# An antibody Fv against a DUF1508 domain-containing protein

The target is a DUF1508 domain-containing protein from Cytophagales.

Target sequence: MGKFKVFKSTVNQQYFFRFNASNGEQILSSEMYTTKQNCYNGIAAVKSRAPYDSAYLRIDNPLDYRFNMISTNYQVIARSSEGYTTKVNRENAIGVVKNEAPTAPIEDLS

Starting Fv, numbered sequentially along each chain: VH: EVQLVESGGGLIQPGGSLRLSCAASGFTSTKYRMSWVRQAPGKGLEWVSVIRASGRIYYADSVKGRFTISRDNSKNTLYLQMSSLRAEDTAVYYCARTDDDDEEYWGQGTMVTVSS VL: DIQMTQSPFTLSASVGDRVTITCRASQSIYIDLNWYQQKPGKAPKLLIYAAFVLQSGVPSRFSGSESGTDFTLTISSLQPEDFATYYCQQEWGVRHTFGQGTKVEIK

Folding the sequences together gives this model.
């Protein structure tokens, strides 16, 4: 089962989340949020958008294929945690997010 | 308690081979991004290789084609198979769990000396 | 590969000084930058990740900042235990390159 993890910076008191696939691979990283509630709202947005291919903005560069997840009003809600060296590997990562993120539990490490 | 213990270093002639081991305890290593980092005597840190939880593997250009990272799930152990060794490969080799930035663990290192 | 250019290579300072170390990336790496401290004979210790986030147990005198591709580690009031070598590392690319290091020495 995939998992969202919530972290807190002790320096600036900001929050962020990451999404790990069931195999442990980190796939999504968020921006920093000033409140925990906004971080949780970001997770909810990822969960609700994940099944829809329109949520994925693909960014193609040679040997560095990435994606962003976007809301219905085109705001970035998360980004791929790494660049993939092939389009196939990026599309596989998107497939994992589609399948696992909607039902993934939250581990709050903050 | 999380521990990483490197072994397998030693003195080897140029062109030789060594296999480094990194025994992990306190966590399941296949669930984490595991890295090798080296440091030549008196020099800076050099990233060598990574195996990700997904199984994807990347190498520094300086070692690509000569080094192979792997792991044995049954022994919870990370390996670095080094071949065609050169004098410039002389270094302390560290293994590290570098996933989830708030918790990084490093071994104490094992020394590899490549010399005639 | 993404090159990380660190400056200065060596810095002499006294206890109590404010110390600033910079690291410049050869391309955008967002905030995917770590700072490490290393003392002689020891493995590196992560101080800061995600450019700004202090690792658990790291004193608040350490801080990180970024401006575009320029990243800075600041020690607000240098302590005797802070004489060490500091490295930046980027994690944006699949190959996680380090800067050359900055040795902070007692004046």
């Amino acid at each position: 089962m995939g998992k969202f993890k919530v972290f807190k910076s002790t320096v600036n008191q900001q929050y962020f989340f990451r999404f790990n696939a069931s195999n442990g691979e980190q796939i999504l990283s968020s921006e920093m949020y000033t409140t925990k509630q906004n971080c949780y709202n970001g997770i909810a947005a990822v969960k609700s958008r994940a099944p829809y291919d329109s949520a994925y903005l693909r960014i193609d560069n040679p040997l560095d294929y990435r994606f962003n997840m976007i809301s219905t009003n085109y705001q970035v809600i998360a980004r791929s945690s790494e660049g993939y060296t092939t389009k196939v590997n990026r599309e596989n990562a998107i497939g994992v997010v589609k399948n696992e993120a909607p039902t993934a539990p939250i581990e709050d490490l903050s | 308690e999380v521990q990483l213990v490197e072994s397998g270093g030693g003195l080897i002639q140029p062109g030789g081979s060594l296999r480094l081991s990194c025994a992990a305890s306190g966590f399941t290593s296949t669930k984490y991004r595991m890295s090798w980092v080296r440091q030549a005597p008196g020099k800076g840190l050099e990233w060598v290789s990574v195996i990700r939880a997904s199984g994807r593997i990347y190498y520094a250009d300086s070692v690509k084609g000569r080094f192979t990272i792997s792991r044995d799930n049954s022994k919870n152990t990370l390996y670095l198979q080094m071949s065609s060794l050169r004098a410039e490969d002389t270094a302390v080799y560290y293994c590290a769990r570098t996933d989830d930035d708030d918790e990084e663990y490093w071994g104490q290192g094992t020394m590899v000396t490549v010399s005639s | 590969d993404i090159q990380m250019t660190q400056s200065p290579f060596t810095l002499s300072a006294s206890v109590g000084d404010r110390v600033t170390i910079t690291c410049r990336a050869s391309q955008s790496i967002y905030i995917d930058l770590n700072w490490y401290q290393q003392k002689p004979g020891k493995a590196p210790k992560l101080l800061i990740y995600a450019a700004f986030v202090l690792q658990s147990g790291v004193p608040s005198r350490f801080s990180g900042s970024e401006s575009g591709t320029d990243f800075t580690l600041t020690i607000s009031s240098l302590q005797p235990e802070d004489f060490a070598t500091y490295y930046c590392q980027q994690e944006w690319g699949v190959r996680h390159t380090f800067g050359q290091g900055t040795k902070v020495e007692i004046k």

All structures and binding changes described here are computed predictions, not measurements.

## The light framework and heavy CDR3

The first variant carries light Tyr49Phe, at a framework residue that rests against target Phe16. Removing the hydroxyl is expected to enhance affinity, and this becomes the incumbent. Phe49 lies against target Phe7 instead, while heavy Lys31 gains contact with target Asn23. A plain hydrocarbon ring probably suits this aromatic patch better than one with a polar tip.

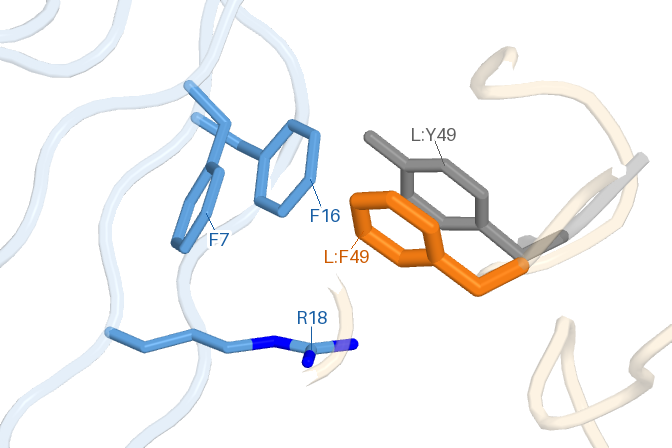
Light Tyr49Phe near target Phe7, Phe16 and Arg18, with the old side chain gray, the new one orange and target residues blue. Each close-up shows one of several predicted models, with close polar atoms joined by dashes; some don't hold up in repeat predictions, and the text doesn't count them.

Heavy Asp101Asn neutralizes a side chain that, in the incumbent, only grazes target Arg18 and Gln26. Affinity is expected to stay about the same, so Asp101 remains. The asparagine settles against target Phe7, but neither that contact nor the missing charge seems to matter much here.

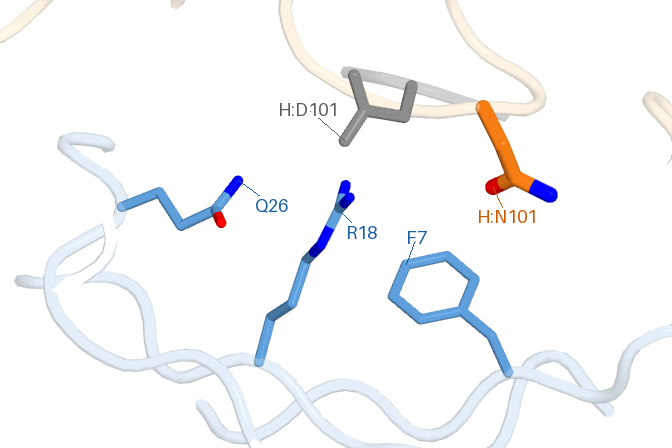
Heavy Asp101Asn with target Phe7, Arg18 and Gln26.

## Heavy CDR2 and light CDR3

In heavy Arg52Pro + heavy Tyr58Ile, the arginine being replaced forms salt bridges with target Glu25 and Glu82, while the tyrosine just brushes target Thr85. The pair is expected to reduce affinity sharply and is dropped. The Fv can no longer be placed reliably on the target. Proline removes a well-matched charge and constrains the backbone, making it the likelier cause, though the mutations are not separated.

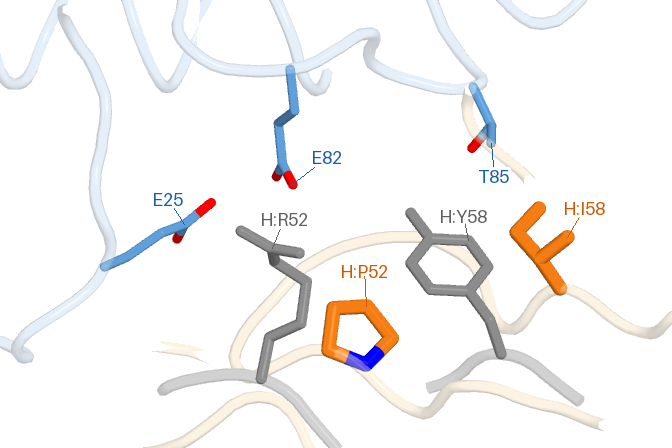
Heavy Arg52Pro + heavy Tyr58Ile with target Glu25, Glu82 and Thr85.

Light Trp92Tyr alters a residue that leans on target Arg66 and makes a backbone hydrogen bond to it. Little change in affinity is expected, and the incumbent stands. Tyrosine preserves both interactions, suggesting that either ring can support the arginine. Elsewhere, light Ala50 meets target Phe16 and heavy Lys31 leaves target Asn23.

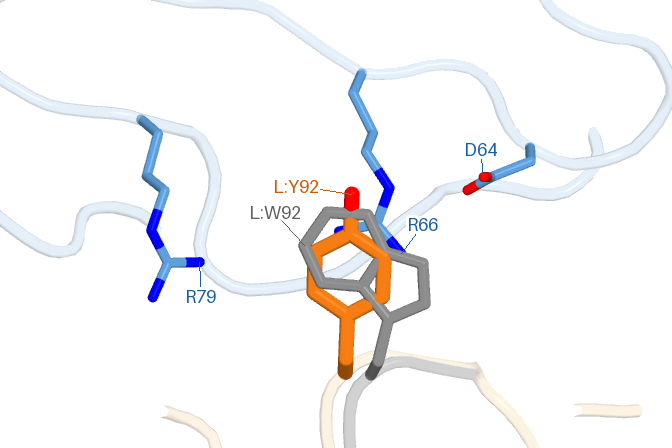
Light Trp92Tyr with target Asp64, Arg66 and Arg79.

Next comes heavy Ser54Arg + light Leu54Phe. The serine sits against target Glu25 with a backbone hydrogen bond, and the leucine makes only glancing contact with target Thr10 and Val11. A large reduction in affinity is expected, so neither is kept. The binding pose becomes uncertain. Arginine may be too bulky for the serine's place despite the nearby acid, but the phenylalanine could also contribute.

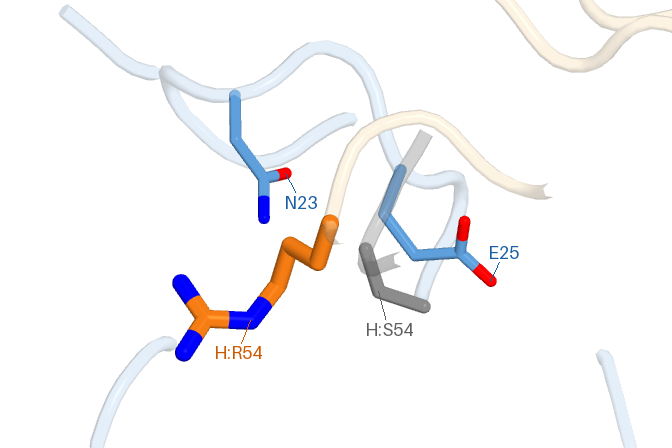
Heavy Ser54Arg with target Asn23 and Glu25, the variant laid onto the earlier design's pose.

Heavy Arg52Lys + heavy Asp101Asn + light Val94Thr changes the partner of target Glu25 and Glu82, along with residues lightly touching target Arg18 and Gln26 (Asp101) and target Gly83 and Thr85 (Val94). This variant is expected to reduce affinity and is set aside. Lys52 pairs only with Glu82, heavy Ala53 loses its backbone hydrogen bond to Glu25, and heavy Lys31 leaves target Ser22 and Asn23. Asn101 hydrogen-bonds to Arg18, heavy Ser54 adds a bond to Glu25, and Thr94 stays peripheral. Since Asp101Asn alone made little difference, I suspect the lysine, which lacks arginine's broad guanidinium for spanning separate carboxylates.

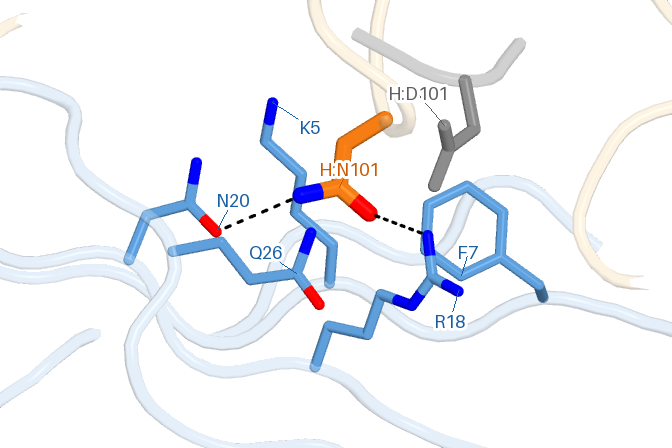
Heavy Asp101Asn with target Lys5, Phe7, Arg18, Asn20 and Gln26.

With heavy Lys31Tyr + light Trp92Glu, the mutations fall on a lysine that bonds to the backbone of target Ser22 and touches Asn23, and on the ring beside target Arg66. Together they are expected to reduce affinity greatly, leaving the incumbent in place. No dependable pose emerges. Glutamate may be a poor substitute for an aromatic surface even next to arginine, or tyrosine may fail to replace the lysine's hydrogen bond.

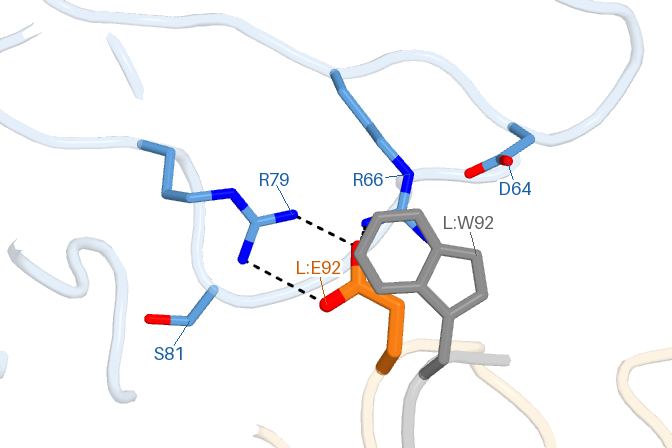
Light Trp92Glu with target Asp64, Arg66, Arg79 and Ser81.

## The heavy CDR3 loop

Heavy Asp100Glu + heavy Asp101Asn + heavy Asp102Asn rewrites a run of aspartates. In the incumbent, Asp101 skims target Arg18 and Gln26, and its neighbors have no consistent partner. The combination is expected to enhance affinity, and all three mutations are carried forward.

Glu100 forms a salt bridge with target Lys5 and a backbone hydrogen bond to target Asn20. Asn101 bonds to Lys5 and touches target Leu109, while Asn102 bonds to Arg18. Light Phe49 also gains contact with Arg18, and light Tyr30 bonds to the backbone of target Ser30. Longer reach at position 100 and less crowded negative charge plausibly let the loop engage, although no single mutation can take the credit.

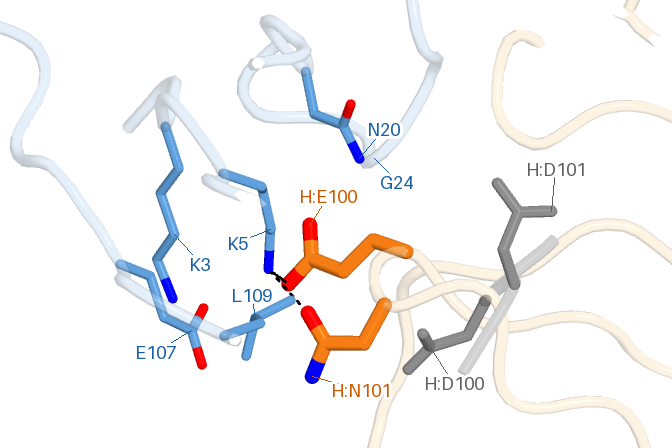
Heavy Asp100Glu + heavy Asp101Asn with target Lys3, Lys5, Asn20, Gly24, Glu107 and Leu109, the old binder laid onto the new pose.

## Light CDR2 and the heavy loops

Light Ala50Gly + light Val53Ile modifies residues that both lie against target Phe16. Affinity is expected to fall steeply, and the variant is discarded. Gly50 has no stable contact, whereas Ile53 touches target Lys8 and Ser9 as well as Phe16. The lost methyl, a looser backbone or crowding by isoleucine could each spoil a close fit.

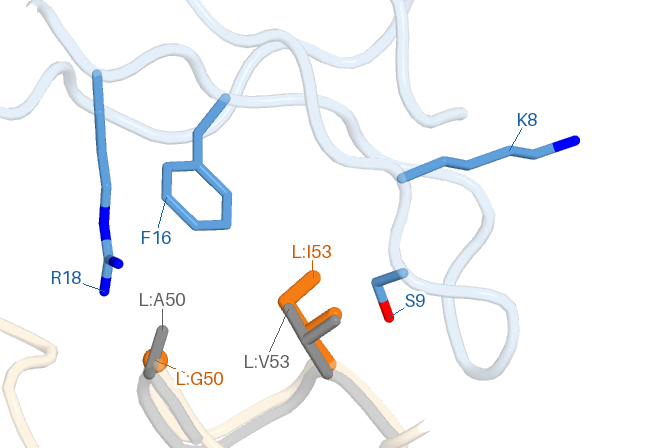
Light Ala50Gly + light Val53Ile with target Lys8, Ser9, Phe16 and Arg18.

Light Phe49Tyr returns the hydroxyl to a ring that now contacts target Phe7 and Arg18. This reversal is expected to reduce affinity substantially, so Phe49 stays. Tyrosine keeps Phe7 but loses Arg18, and contacts between heavy Asn101 and target Leu109 and between light Val94 and target Thr85 disappear. As in the first variant, the hydroxyl seems hard to accommodate.

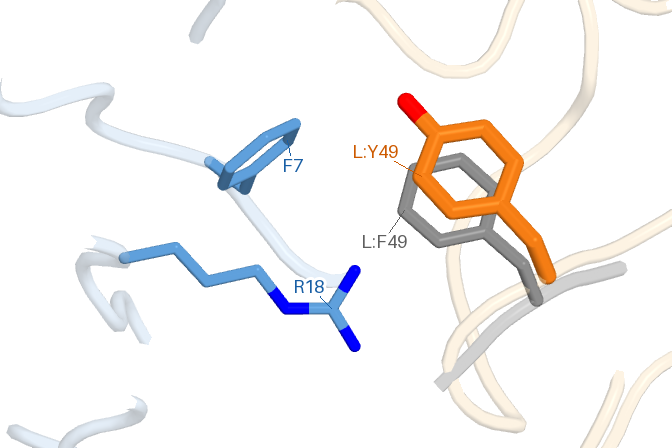
Light Phe49Tyr with target Phe7 and Arg18.

Heavy Ser54Val puts a branched side chain where serine nestles against target Glu25 and makes its backbone hydrogen bond. The expected result is a major reduction in affinity, and serine is retained. Valine touches target Asn23 and Glu25, but the hydrogen bond is gone, as is neighboring heavy Ala53's hold on Glu25. This turn probably needs a small, polar residue, which would also fit the Ser54Arg variant.

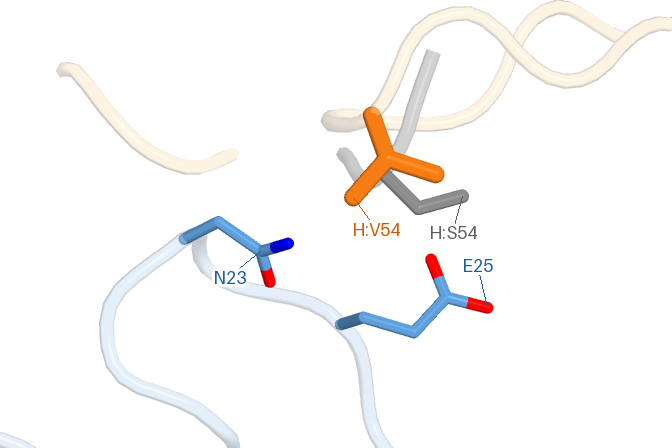
Heavy Ser54Val with target Asn23 and Glu25.

Heavy Glu100Ser + light Val53Ala shortens the residue engaging target Lys5 and Asn20 and another that contacts target Phe16. The pair is expected to reduce affinity and is not adopted. Ala53 still reaches Phe16, but Ser100 merely grazes target Arg18. Heavy Asn101 shifts from target Lys5 and Leu109 to Phe7 and Arg18, and light Asp32 gains a salt bridge with target Arg79. Losing the hold on Lys5 is the most plausible cost.

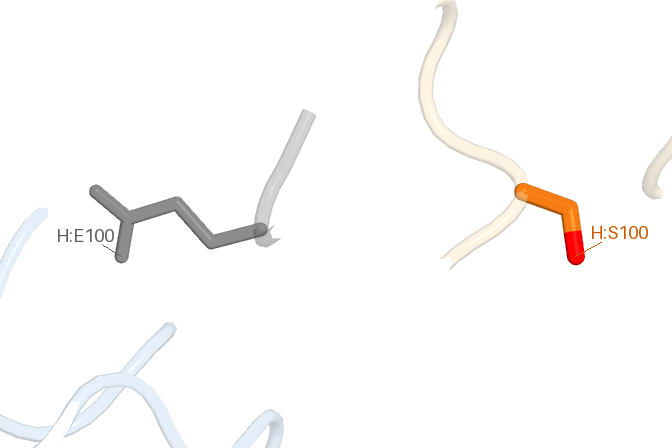
Heavy Glu100Ser, with the old binder laid onto the new pose and no target residue close enough to be drawn.

## Light CDR1 and the target's acidic patch

In light Ile31Asn + light Phe52Leu, the isoleucine has only slight contact with target Met32 and the phenylalanine rests on target Ser9. These mutations are expected to enhance affinity, making this the incumbent. Asn31 hydrogen-bonds to target Arg79, light Asp32 forms a salt bridge with the same arginine, and Leu52 keeps Ser9. Light Tyr30 gives up its bond to target Ser30. A polar partner for Arg79 is probably more useful than an underused hydrophobe, though the leucine may help too.

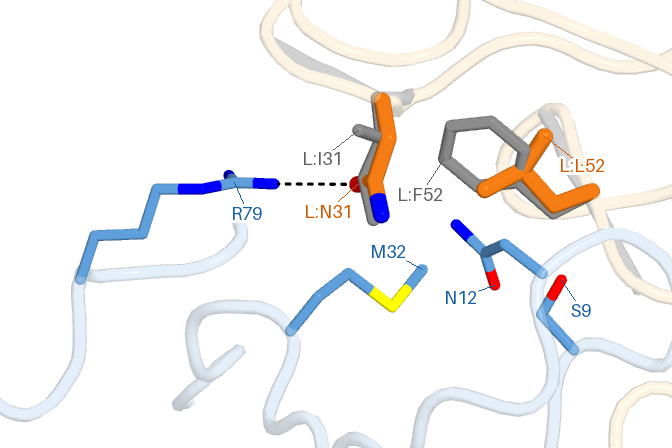
Light Ile31Asn + light Phe52Leu with target Ser9, Asn12, Met32 and Arg79.

Heavy Arg56Tyr + light Phe49Met replaces an arginine that pairs with target Glu25 and Glu82 and lies on Tyr84, together with the ring against target Phe7 and Arg18. Here affinity is expected to drop severely, and the incumbent is unchanged. Tyr56 touches target Asn89 instead, and Met49 retains only Phe7. A new salt bridge from heavy Arg33 to Glu82 apparently cannot compensate. Losing either the charge or the ring could explain the result.

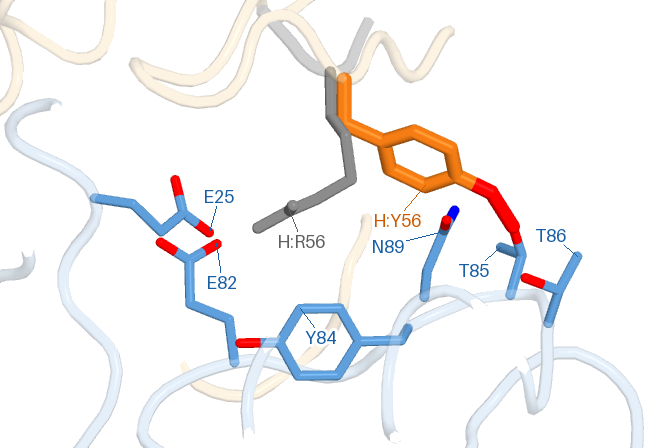
Heavy Arg56Tyr with target Glu25, Glu82, Tyr84, Thr85, Thr86 and Asn89.

Light Tyr30Asp exchanges a ring lying against target Arg79 for an acid. It is expected to reduce affinity, so tyrosine stays. Asp30 does form a salt bridge with Arg79, but light Asn31 loses its hydrogen bond there. With light Asp32 already supplying a countercharge, the arginine may gain more from an aromatic surface than from another carboxylate.

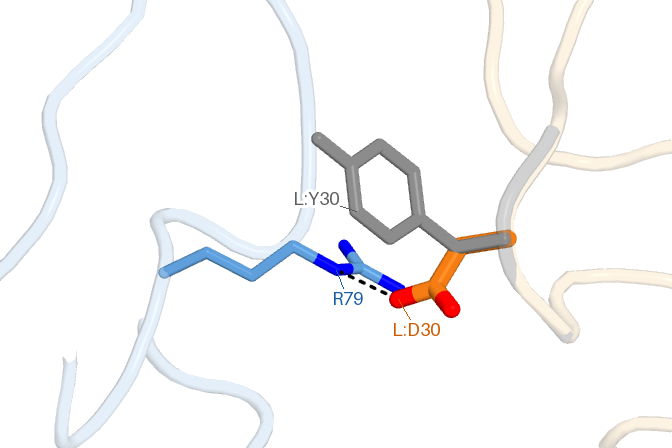
Light Tyr30Asp with target Arg79.

Heavy Arg56Phe + light Tyr30Gln + light Leu52Ile alters the residues contacting, respectively, target Glu25, Glu82 and Tyr84, target Arg79, and target Ser9. A pronounced reduction in affinity is expected, and none is kept. Phe56 touches Tyr84 and target Asn89 but cannot form salt bridges. Gln30 stays on Arg79, Ile52 adds target Met32, and light Phe49 leaves target Arg18. The missing charge at heavy 56 is again a suspect, alongside the missing ring at light 30.

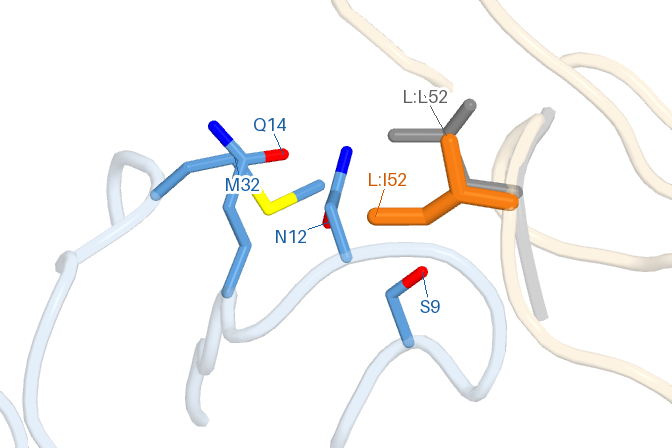
Light Leu52Ile with target Ser9, Asn12, Gln14 and Met32.

Heavy Arg52Leu changes, by itself, the other arginine paired with target Glu25 and Glu82. It is expected to reduce affinity drastically and is rejected. Leucine hardly reaches either glutamate, and light Phe49 loses target Arg18, although heavy Ser54 gains a hydrogen bond to Glu25. Together with the proline and lysine variants, this suggests the site needs both the charge and the shape of arginine.

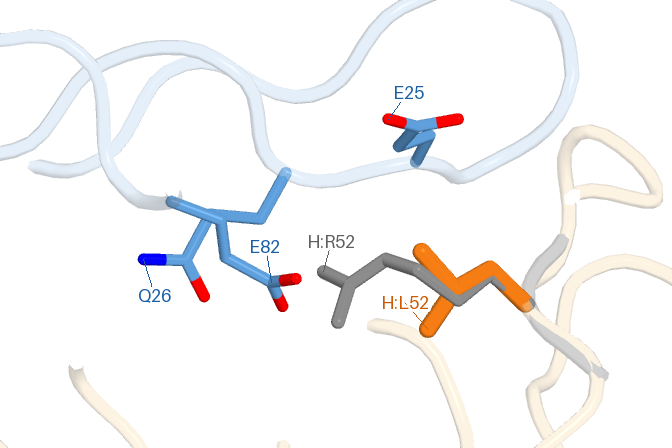
Heavy Arg52Leu with target Glu25, Gln26 and Glu82.

## The whole interface

The best design carries heavy Asp100Glu + heavy Asp101Asn + heavy Asp102Asn + light Ile31Asn + light Tyr49Phe + light Phe52Leu. Its interface is confidently modelled, and its affinity is expected to be much higher than that of the starting Fv.

Final Fv: VH: EVQLVESGGGLIQPGGSLRLSCAASGFTSTKYRMSWVRQAPGKGLEWVSVIRASGRIYYADSVKGRFTISRDNSKNTLYLQMSSLRAEDTAVYYCARTDENNEEYWGQGTMVTVSS VL: DIQMTQSPFTLSASVGDRVTITCRASQSIYNDLNWYQQKPGKAPKLLIFAALVLQSGVPSRFSGSESGTDFTLTISSLQPEDFATYYCQQEWGVRHTFGQGTKVEIK

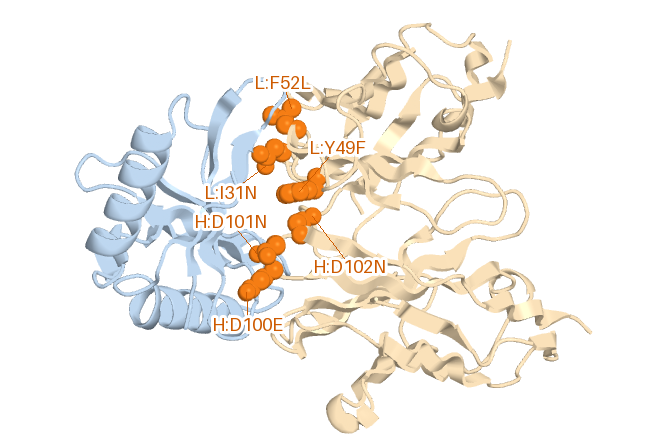
The whole final complex, with the target pale blue, the binder pale orange and side chains that differ from the start as orange spheres.

At target Glu25 and Glu82, the predictions favor arginine at heavy 52 and, less directly, at heavy 56. Between them, a small Ser54 appears to keep its own and Ala53's backbone hydrogen bonds to Glu25 in place. Heavy Lys31 contacts the adjoining target Ser22 to Gly24.

Target Lys5 and Arg18 are best served by a long acid followed by neutral amides at heavy 100 to 102. Target Phe7 and Phe16 favor close nonpolar packing from light Phe49, Ala50 and Val53, with light Leu52 nearby on target Ser9. Target Arg79 favors a ring, an amide and an acid at light 30 to 32, while target Arg66 accepts tryptophan or tyrosine at light 92.

The predictions argue against removing the heavy CDR2 arginines, enlarging heavy Ser54, restoring the hydroxyl at light 49, or trading a ring that lies against a target arginine for an acid simply to match its charge.